Mutating a minibinder against an Alteromonas SprT-like protein

The binder covered a broad, largely basic surface of the SprT-like domain-containing protein from Alteromonas stellipolaris. It stretched from an arginine-bearing loop, across a helix with exposed hydrophobic side chains, to strands and loops near the C-terminus. All structures and binding outcomes here were computed by a prediction model, and none was measured.

Target sequence: MITYEYIEQEYNKALEHAYGLIPARNWSSLPTSLVLTNSPRRLGIANESTGEVSINARYKNTTAYTSLRNTIFHELAHFCVGTHNNHNKVFKRVLSRFTAHFEVDKSELQQLIQQVDFKWHVVAHLENGHVHEIGGVHRKTKIYAEYPHYRPNAIHTIKGVKVLRYEYRQNR

Starting binder, 64 residues: MSNWKPVEVYGGIFYFNPEIEVEDPEYSGYSPRVQNMLAELEDEGDELSEDELEELEEFIRSLR

A model of the two together, with the target as the first chain:
Amino acid sequence: MITYEYIEQEYNKALEHAYGLIPARNWSSLPTSLVLTNSPRRLGIANESTGEVSINARYKNTTAYTSLRNTIFHELAHFCVGTHNNHNKVFKRVLSRFTAHFEVDKSELQQLIQQVDFKWHVVAHLENGHVHEIGGVHRKTKIYAEYPHYRPNAIHTIKGVKVLRYEYRQNR
Amino acid sequence: MSNWKPVEVYGGIFYFNPEIEVEDPEYSGYSPRVQNMLAELEDEGDELSEDELEELEEFIRSLR
């Protein structure tokens, strides 16, 4: 299973591999540390201003080994070309070089989608009088909690029927 | 959750609900399903680059 120590070892191995392909002197900036993040969306983050490579803590206690390695190379490629390149062709070419001999098992995504006990679920009250289940959430957000007032020009529909409002229901 | 679909785009895991469609003038130019995801990202303070948005649009269109 993936531990913090495993993440650190994989980071160091990936960095050594990447430096072997493109020497450190040719990088836009150099990573200086590895940290964990609890980002709700990002599996990794490259911060050139701090030198931090951030890896999502949700990798811990999973077997998503190939996804982890790919995410690490992704962030190293950002340091190599500079984050101002975002995901353009320069970035993609370097990432392709770093990962050329490493396959990604896409089935590992299921381990990273973590299933948590949702505190709430959301239903939509439709113009036709039906109540439609949206799904579980961890917290209330403006898009649903304040609809239609949050963005008054926005129109939400579900299967062609207008949404009048959303309702948060607490899960038991 | 039964209705949320995960998608991995450029090192991020994003969720969208294919049943919710949003039509908002501020997001004109994107499909209604992508407009829903943009509204959620704005609510959370996140942004996607133009390249990420184009890839997301292609992915969502491929679901149909």
């Amino acid at each position: 299973m993936i531990t913090y120590e495993y993440i650190e070892q994989e980071y160091n191995k990936a960095l050594e591999h990447a430096y072997g392909l493109i020497p450190a002197r040719n990088w836009s900036s150099l990573p200086t540390s590895l940290v964990l993040t609890n980002s709700p969306r990002r599996l990794g983050i490259a911060n050139e201003s701090t030198g931090e490579v951030s890896i999502n803590a949700r990798y811990k206690n999973t077997t998503a080994y190939t996804s982890l390695r790919n995410t690490i190379f992704h962030e190293l490629a950002h340091f190599c070309v500079g984050t101002h390149n975002n995901h353009n062709k320069v970035f993609k070419r370097v990432l392709s070089r770093f990962t050329a001999h490493f396959e990604v098992d896409k089935s590992e995504l299921q381990q990273l989608i973590q299933q948590v006990d949702f505190k709430w679920h959301v239903v939509a009250h439709l113009e036709n009088g039906h109540v439609h289940e949206i799904g579980g959430v961890h917290r209330k957000t403006k898009i649903y909690a304040e609809y239609p007032h949050y963005r008054p020009n926005a129109i939400h529909t579900i299967k062609g029927v207008k949404v009048l409002r959303y309702e948060y229901r607490q899960n038991r | 959750m039964s209705n949320w679909k995960p998608v991995e785009v450029y090192g991020g895991i994003f969720y969208f609900n294919p049943e919710i469609e949003v039509e908002d003038p501020e997001y004109s130019g994107y499909s209604p399903r992508v407009q829903n995801m943009l509204a959620e990202l704005e609510d959370e303070g996140d942004e996607l680059s133009e390249d990420e948005l184009e890839e997301l649009e292609e992915f969502i269109r491929s679901l149909r």

The starting binder lay on this surface with three strands, two helices and their loops. Each candidate carried mutations made on the parent, the best design up to that point, and was compared with it.

1. Y10N and E19D, both in loops, left predicted binding about unchanged. The binder's Tyr10 had packed on the target's His87 and Lys92 and hydrogen-bonded to the lysine, whereas asparagine reached only His87. Asp19 kept the hydrogen bond to the target's His132 but lost the salt bridge to Lys159. The contacts did not explain why these losses were tolerated, and the parent stayed.

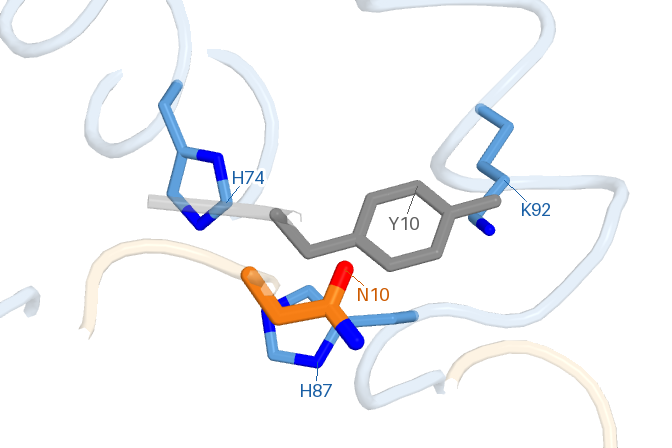
Y10N beside the target's His74, His87 and Lys92, with the old side chain gray, the new one orange and target residues blue. Dashes in these pictures mark polar contacts in a single prediction; the discussion ignores those that don't recur across predictions.

2. With E8Y in the first strand, E19L in a loop and E21R in the third strand, the modelled interaction hardly changed. Tyr8 settled against the target's Leu109, which glutamate had only grazed, while Leu19 traded its polar contacts for packing on the target's His132. Arg21 preserved the backbone pairing with the target's Thr157. Gains and losses may have cancelled, and nothing was kept.

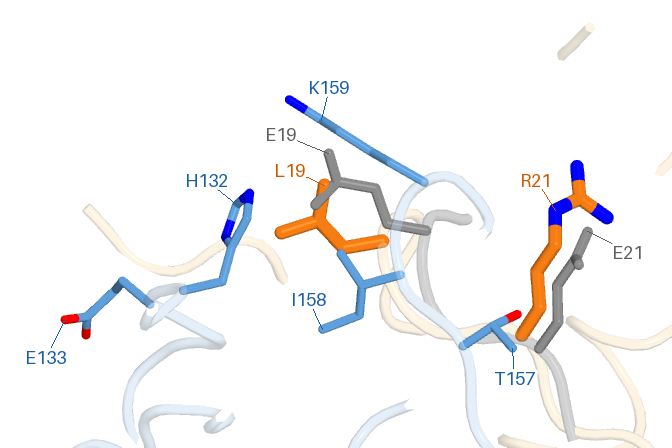
E19L and E21R near the target's His132, Thr157 and Lys159.

3. G12D in the second strand and D46R in the loop between the helices gave a predicted gain. Asp12 packed on the target's Arg41, which glycine had scarcely reached, while Arg46 gave up a salt bridge to that residue and found no lasting partner. An acid beside this basic loop plausibly suited it, though neither mutation was tried alone. This candidate became the parent.

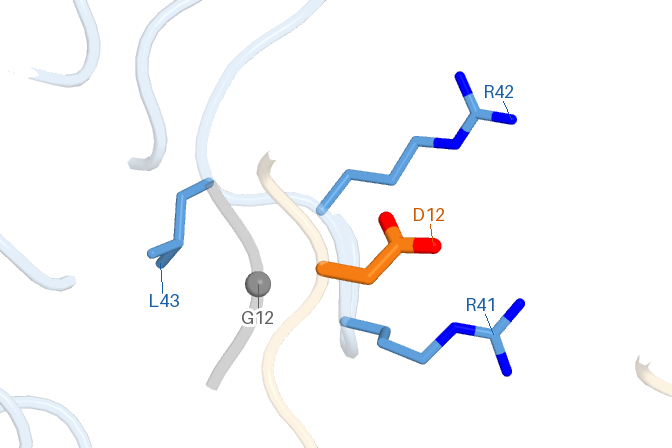
G12D beside the target's Arg41, Arg42 and Leu43.

4. E8D in the first strand, D24Q in a loop and D43Q in the first helix were predicted to impair binding severely. The complex could not be modelled reliably. In the parent, Glu8 had rested on the target's Leu109, Asp24 had formed a salt bridge with its Arg151, and Asp43 had hydrogen-bonded to its Lys142 backbone. Neutralizing acids at these basic sites was a plausible cause, but the effects could not be separated.

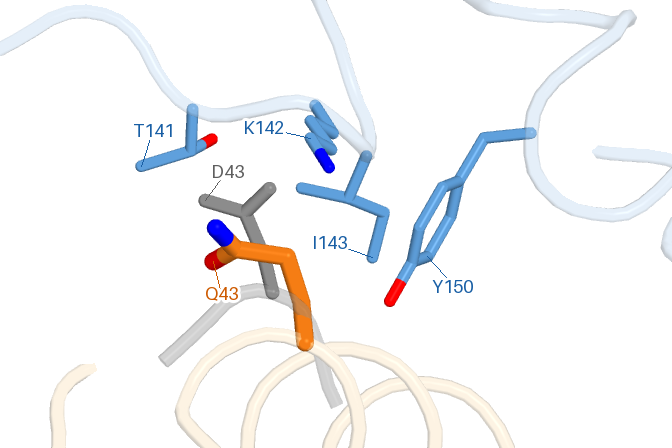
D43Q with the target's Thr141, Lys142 and Ile143.

5. The third-strand mutation E21T, on its own, brought a large predicted loss. Threonine kept the backbone pairing with the target's Thr157 and even added hydrogen bonds to it. Elsewhere, however, the binder's Asn3 let go of the target's Glu133 and Ile134. Since arginine had been tolerated in candidate 2, a long side chain may have mattered more than charge here.

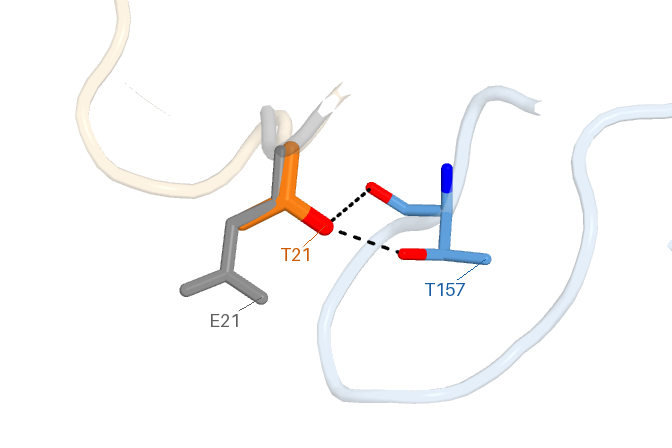
E21T next to the target's Thr157.

6. The candidate with E19I and E26D in loops and A39V in the first helix was expected to be a much weaker binder, and its placement was uncertain. The mutations removed the acid facing the target's His132 and Lys159, shortened one paired with its Arg151, and added bulk against its Ile143. Leucine had been accepted at binder position 19, so losing that charge was probably not the whole explanation.

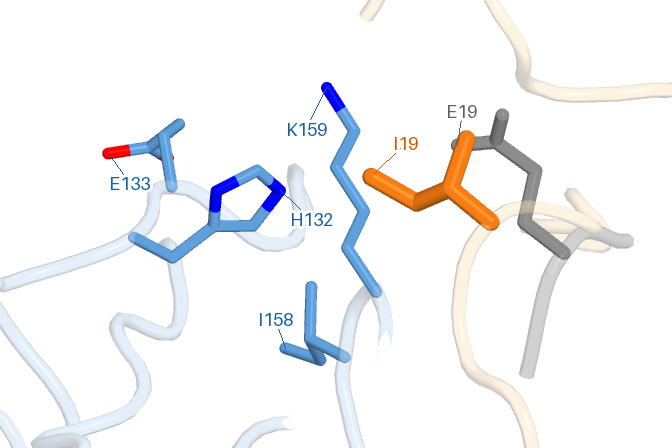
E19I near the target's His132, Ile158 and Lys159.

7. I20K in a loop, E23L in the third strand and S62Y in the second helix made the modelled interaction far weaker. No dependable binding geometry emerged. The binder's Ile20 had nestled among the target's Ile134, Tyr144 and Ile158, an unfavorable place for a charge, which made lysine the main suspect. Glu23 had bound the target's Ile155 through its backbone, and Ser62 had lain at the rim, near the target's Lys106.

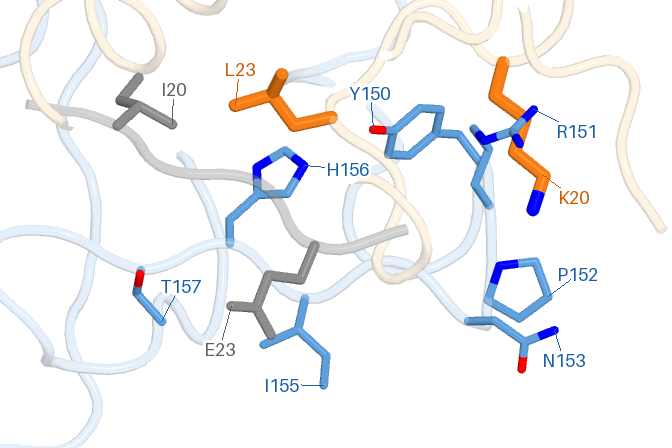
I20K and E23L laid onto the parent's pose, near the target's Ile155, His156 and Thr157.

8. Combining I20V and E21N, at the start of the third strand, with E40Y in the first helix produced a large predicted loss. The smaller Val20 still touched the target's Ile158 but no longer its Ile134 or Tyr144. Asn21 maintained the backbone pairing, while Tyr40 lost the glutamate's hydrogen bond to Tyr144 and most of its packing. An underfilled hydrophobic patch was a reasonable explanation, although any of the mutations could have contributed.

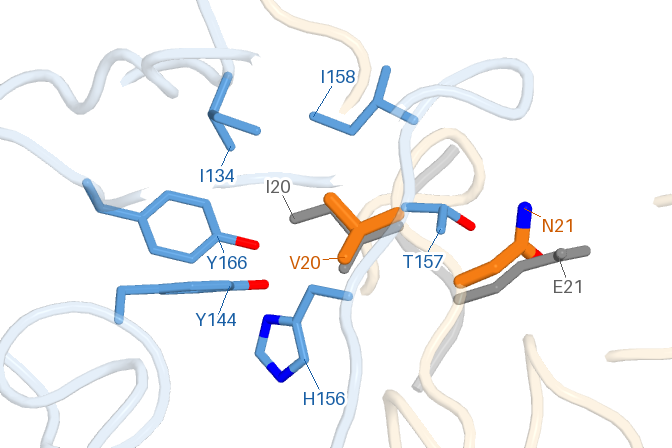
I20V and E21N with the target's Ile134, Tyr144, Thr157 and Ile158.

9. With the loop mutation N17H, the design was predicted to bind much more weakly. Like asparagine, histidine packed on the target's Ile134 and hydrogen-bonded to its backbone, so the local contacts offered no explanation. Farther off, the binder's Pro6, Ile13 and Phe59 lost packing on the target's Gln110, Arg41 and Lys106, respectively, hinting that the larger ring had shifted the fit.

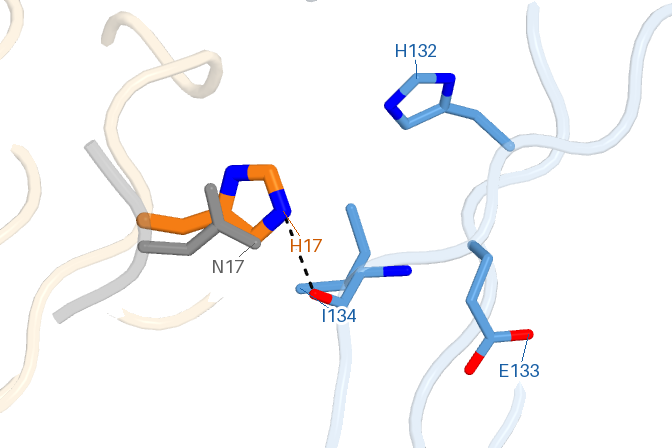
N17H beside the target's His132, Glu133 and Ile134.

10. D43W, in the first helix, was predicted to impair binding greatly. Tryptophan packed on the target's Arg139 and Thr141, but lost the aspartate's packing and backbone hydrogen bond at Lys142. A small acid can cap exposed backbone amides at the start of a helix, as found here on the target, and an indole was probably a poor substitute.

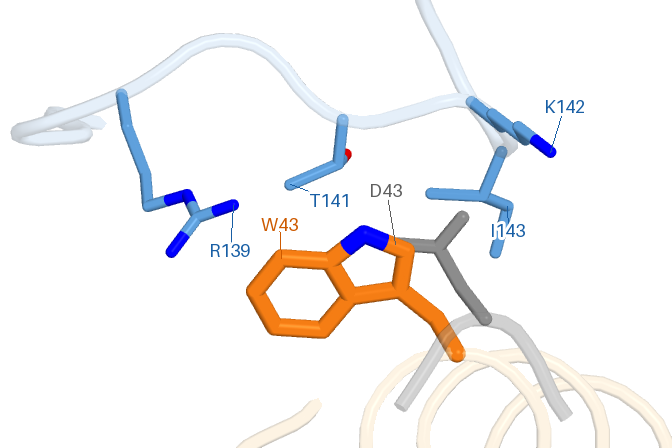
D43W among the target's Arg139, Thr141, Lys142 and Ile143.

11. E8Q, in the first strand, was expected to make a stronger binder. Glutamine packed on the target's Leu109 just as glutamate had, and the binder's Ile20 gained contact with the target's His156. Keeping the side chain's length while removing a charge next to a leucine may have helped. This became the new parent.

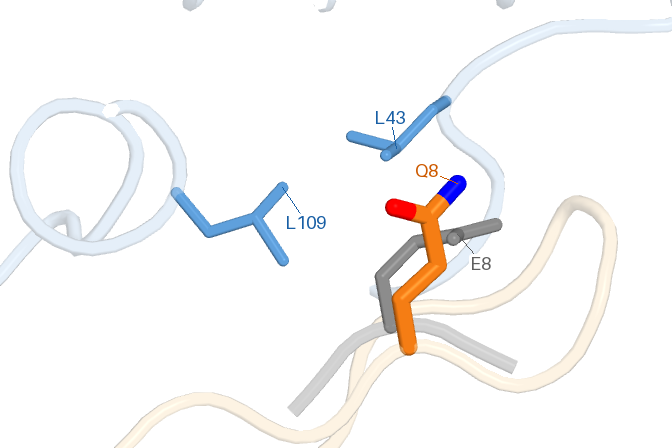
E8Q near the target's Leu43 and Leu109.

12. E44D, in the first helix, made no appreciable difference to predicted binding. The shorter acid still formed the salt bridge with the target's Arg41, whose flexible side chain could presumably meet either length. The parent was retained.

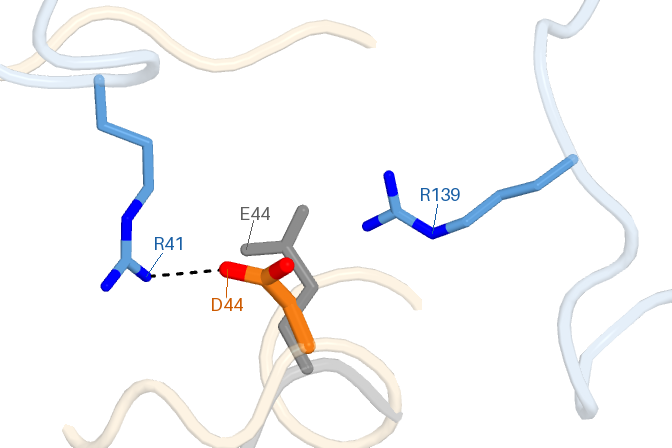
E44D with the target's Arg41 and Arg139.

13. The loop mutation E19D, now alone, was predicted to weaken binding. Aspartate again held the target's His132 but fell short of its Lys159, and the binder's Ile20 slipped off the target's His156. The lost salt bridge may have mattered, but candidates 1 and 2 had done without it, so its value seemed to depend on the rest of the design.

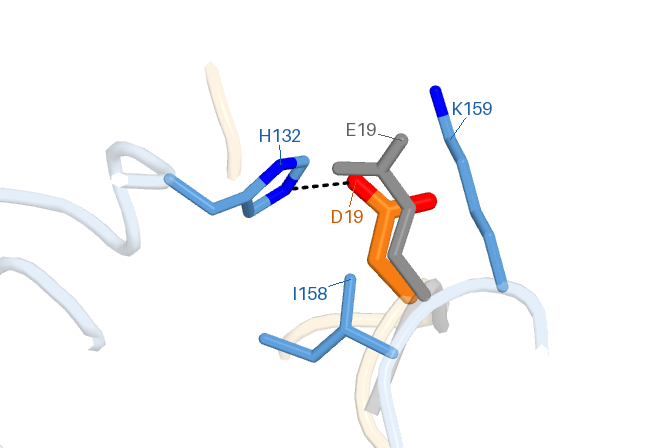
E19D near the target's His132, Ile158 and Lys159.

14. With I13L in the second strand, E23T in the third and E40Q in the first helix, the modelled interaction got stronger. Leu13 kept the backbone pairing with the target's Arg41 and the packing on its Leu43, while exchanging side-chain contact with Arg41 for Leu112, a better chemical match. Thr23 stayed paired with the target's Ile155. Gln40 remained on the target's Ile143 but lost the hydrogen bond to Tyr144. No mutation could be credited individually, and all were carried forward.

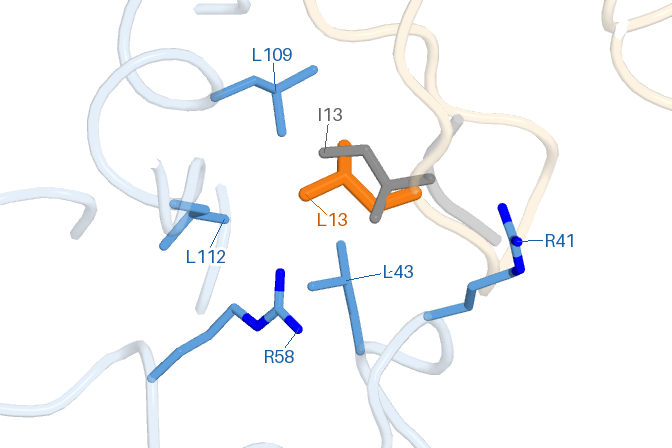
I13L among the target's Arg41, Leu43, Leu109 and Leu112.

15. S2P, at the binder's N-terminus, brought neither a predicted gain nor a loss. Serine had merely brushed the target's Gln110 and Gln115, and proline made no persistent contact, so little seemed to be at stake. It was not kept.

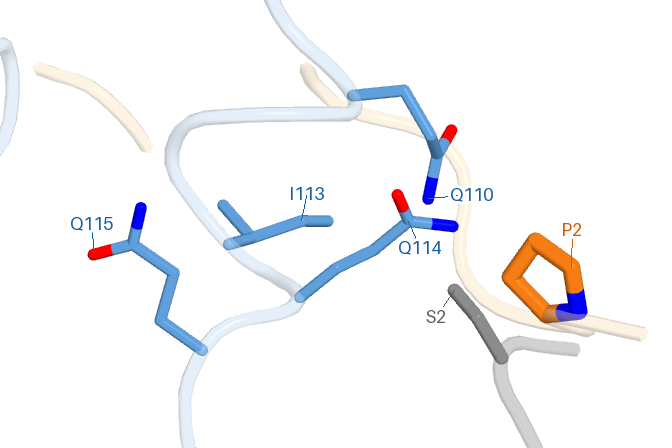
S2P near the target's Gln110, Ile113 and Gln115.

16. The loop mutation N17P led to a large predicted loss. Proline packed on the target's Ile134 and Tyr144 but, having no donor, could not hydrogen-bond to the Ile134 backbone. Histidine had kept that bond and also fared badly, suggesting that the site needed asparagine's compact shape as well as its polarity.

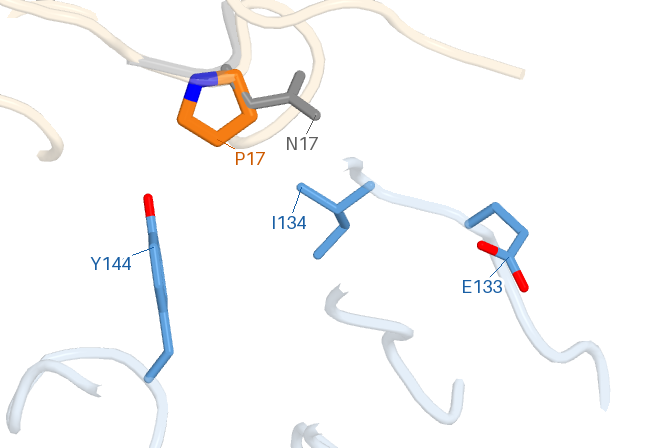
N17P beside the target's Glu133, Ile134 and Tyr144.

The best design was candidate 14, carrying E8Q, G12D, I13L, E23T, E40Q and D46R. It was predicted to bind far more tightly than the starting binder, with a confidently modelled interface.

Final sequence: MSNWKPVQVYGDLFYFNPEIEVTDPEYSGYSPRVQNMLAQLEDEGRELSEDELEELEEFIRSLR

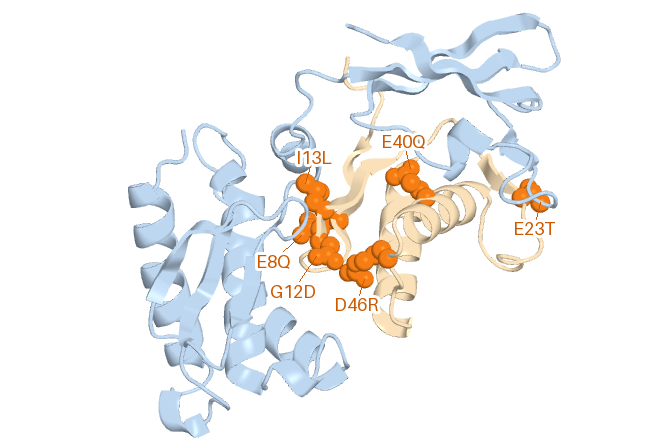
The final complex, with the target pale blue, the binder pale orange and side chains that differ from the start as orange spheres.

The predictions favored a binder that paired backbone to backbone at both ends of the site: Gly11 and Leu13 with the target's Leu43 and Arg41, and Glu21 and Thr23 with its Thr157 and Ile155. Hydrophobic side chains filled the space between, with the binder's Trp4 and Ile20 on the target's Ile134 and Tyr144, and its Pro6, Leu13 and Phe59 on the helix bearing Leu109 and Leu112. Neutral glutamine was preferred to glutamate at binder position 8.

Acids met the target's basic residues: Glu19 at Lys159, Asp24, Glu26 and Glu42 at Arg151, and either acid at position 44 against Arg41. The clearest preferences in the binder were for Asn17, a long side chain at position 21 and Asp43. The predictions argued against a ring at position 17, threonine at 21 and bulk at 43, and, less firmly because other mutations came with them, against charging or shrinking Ile20.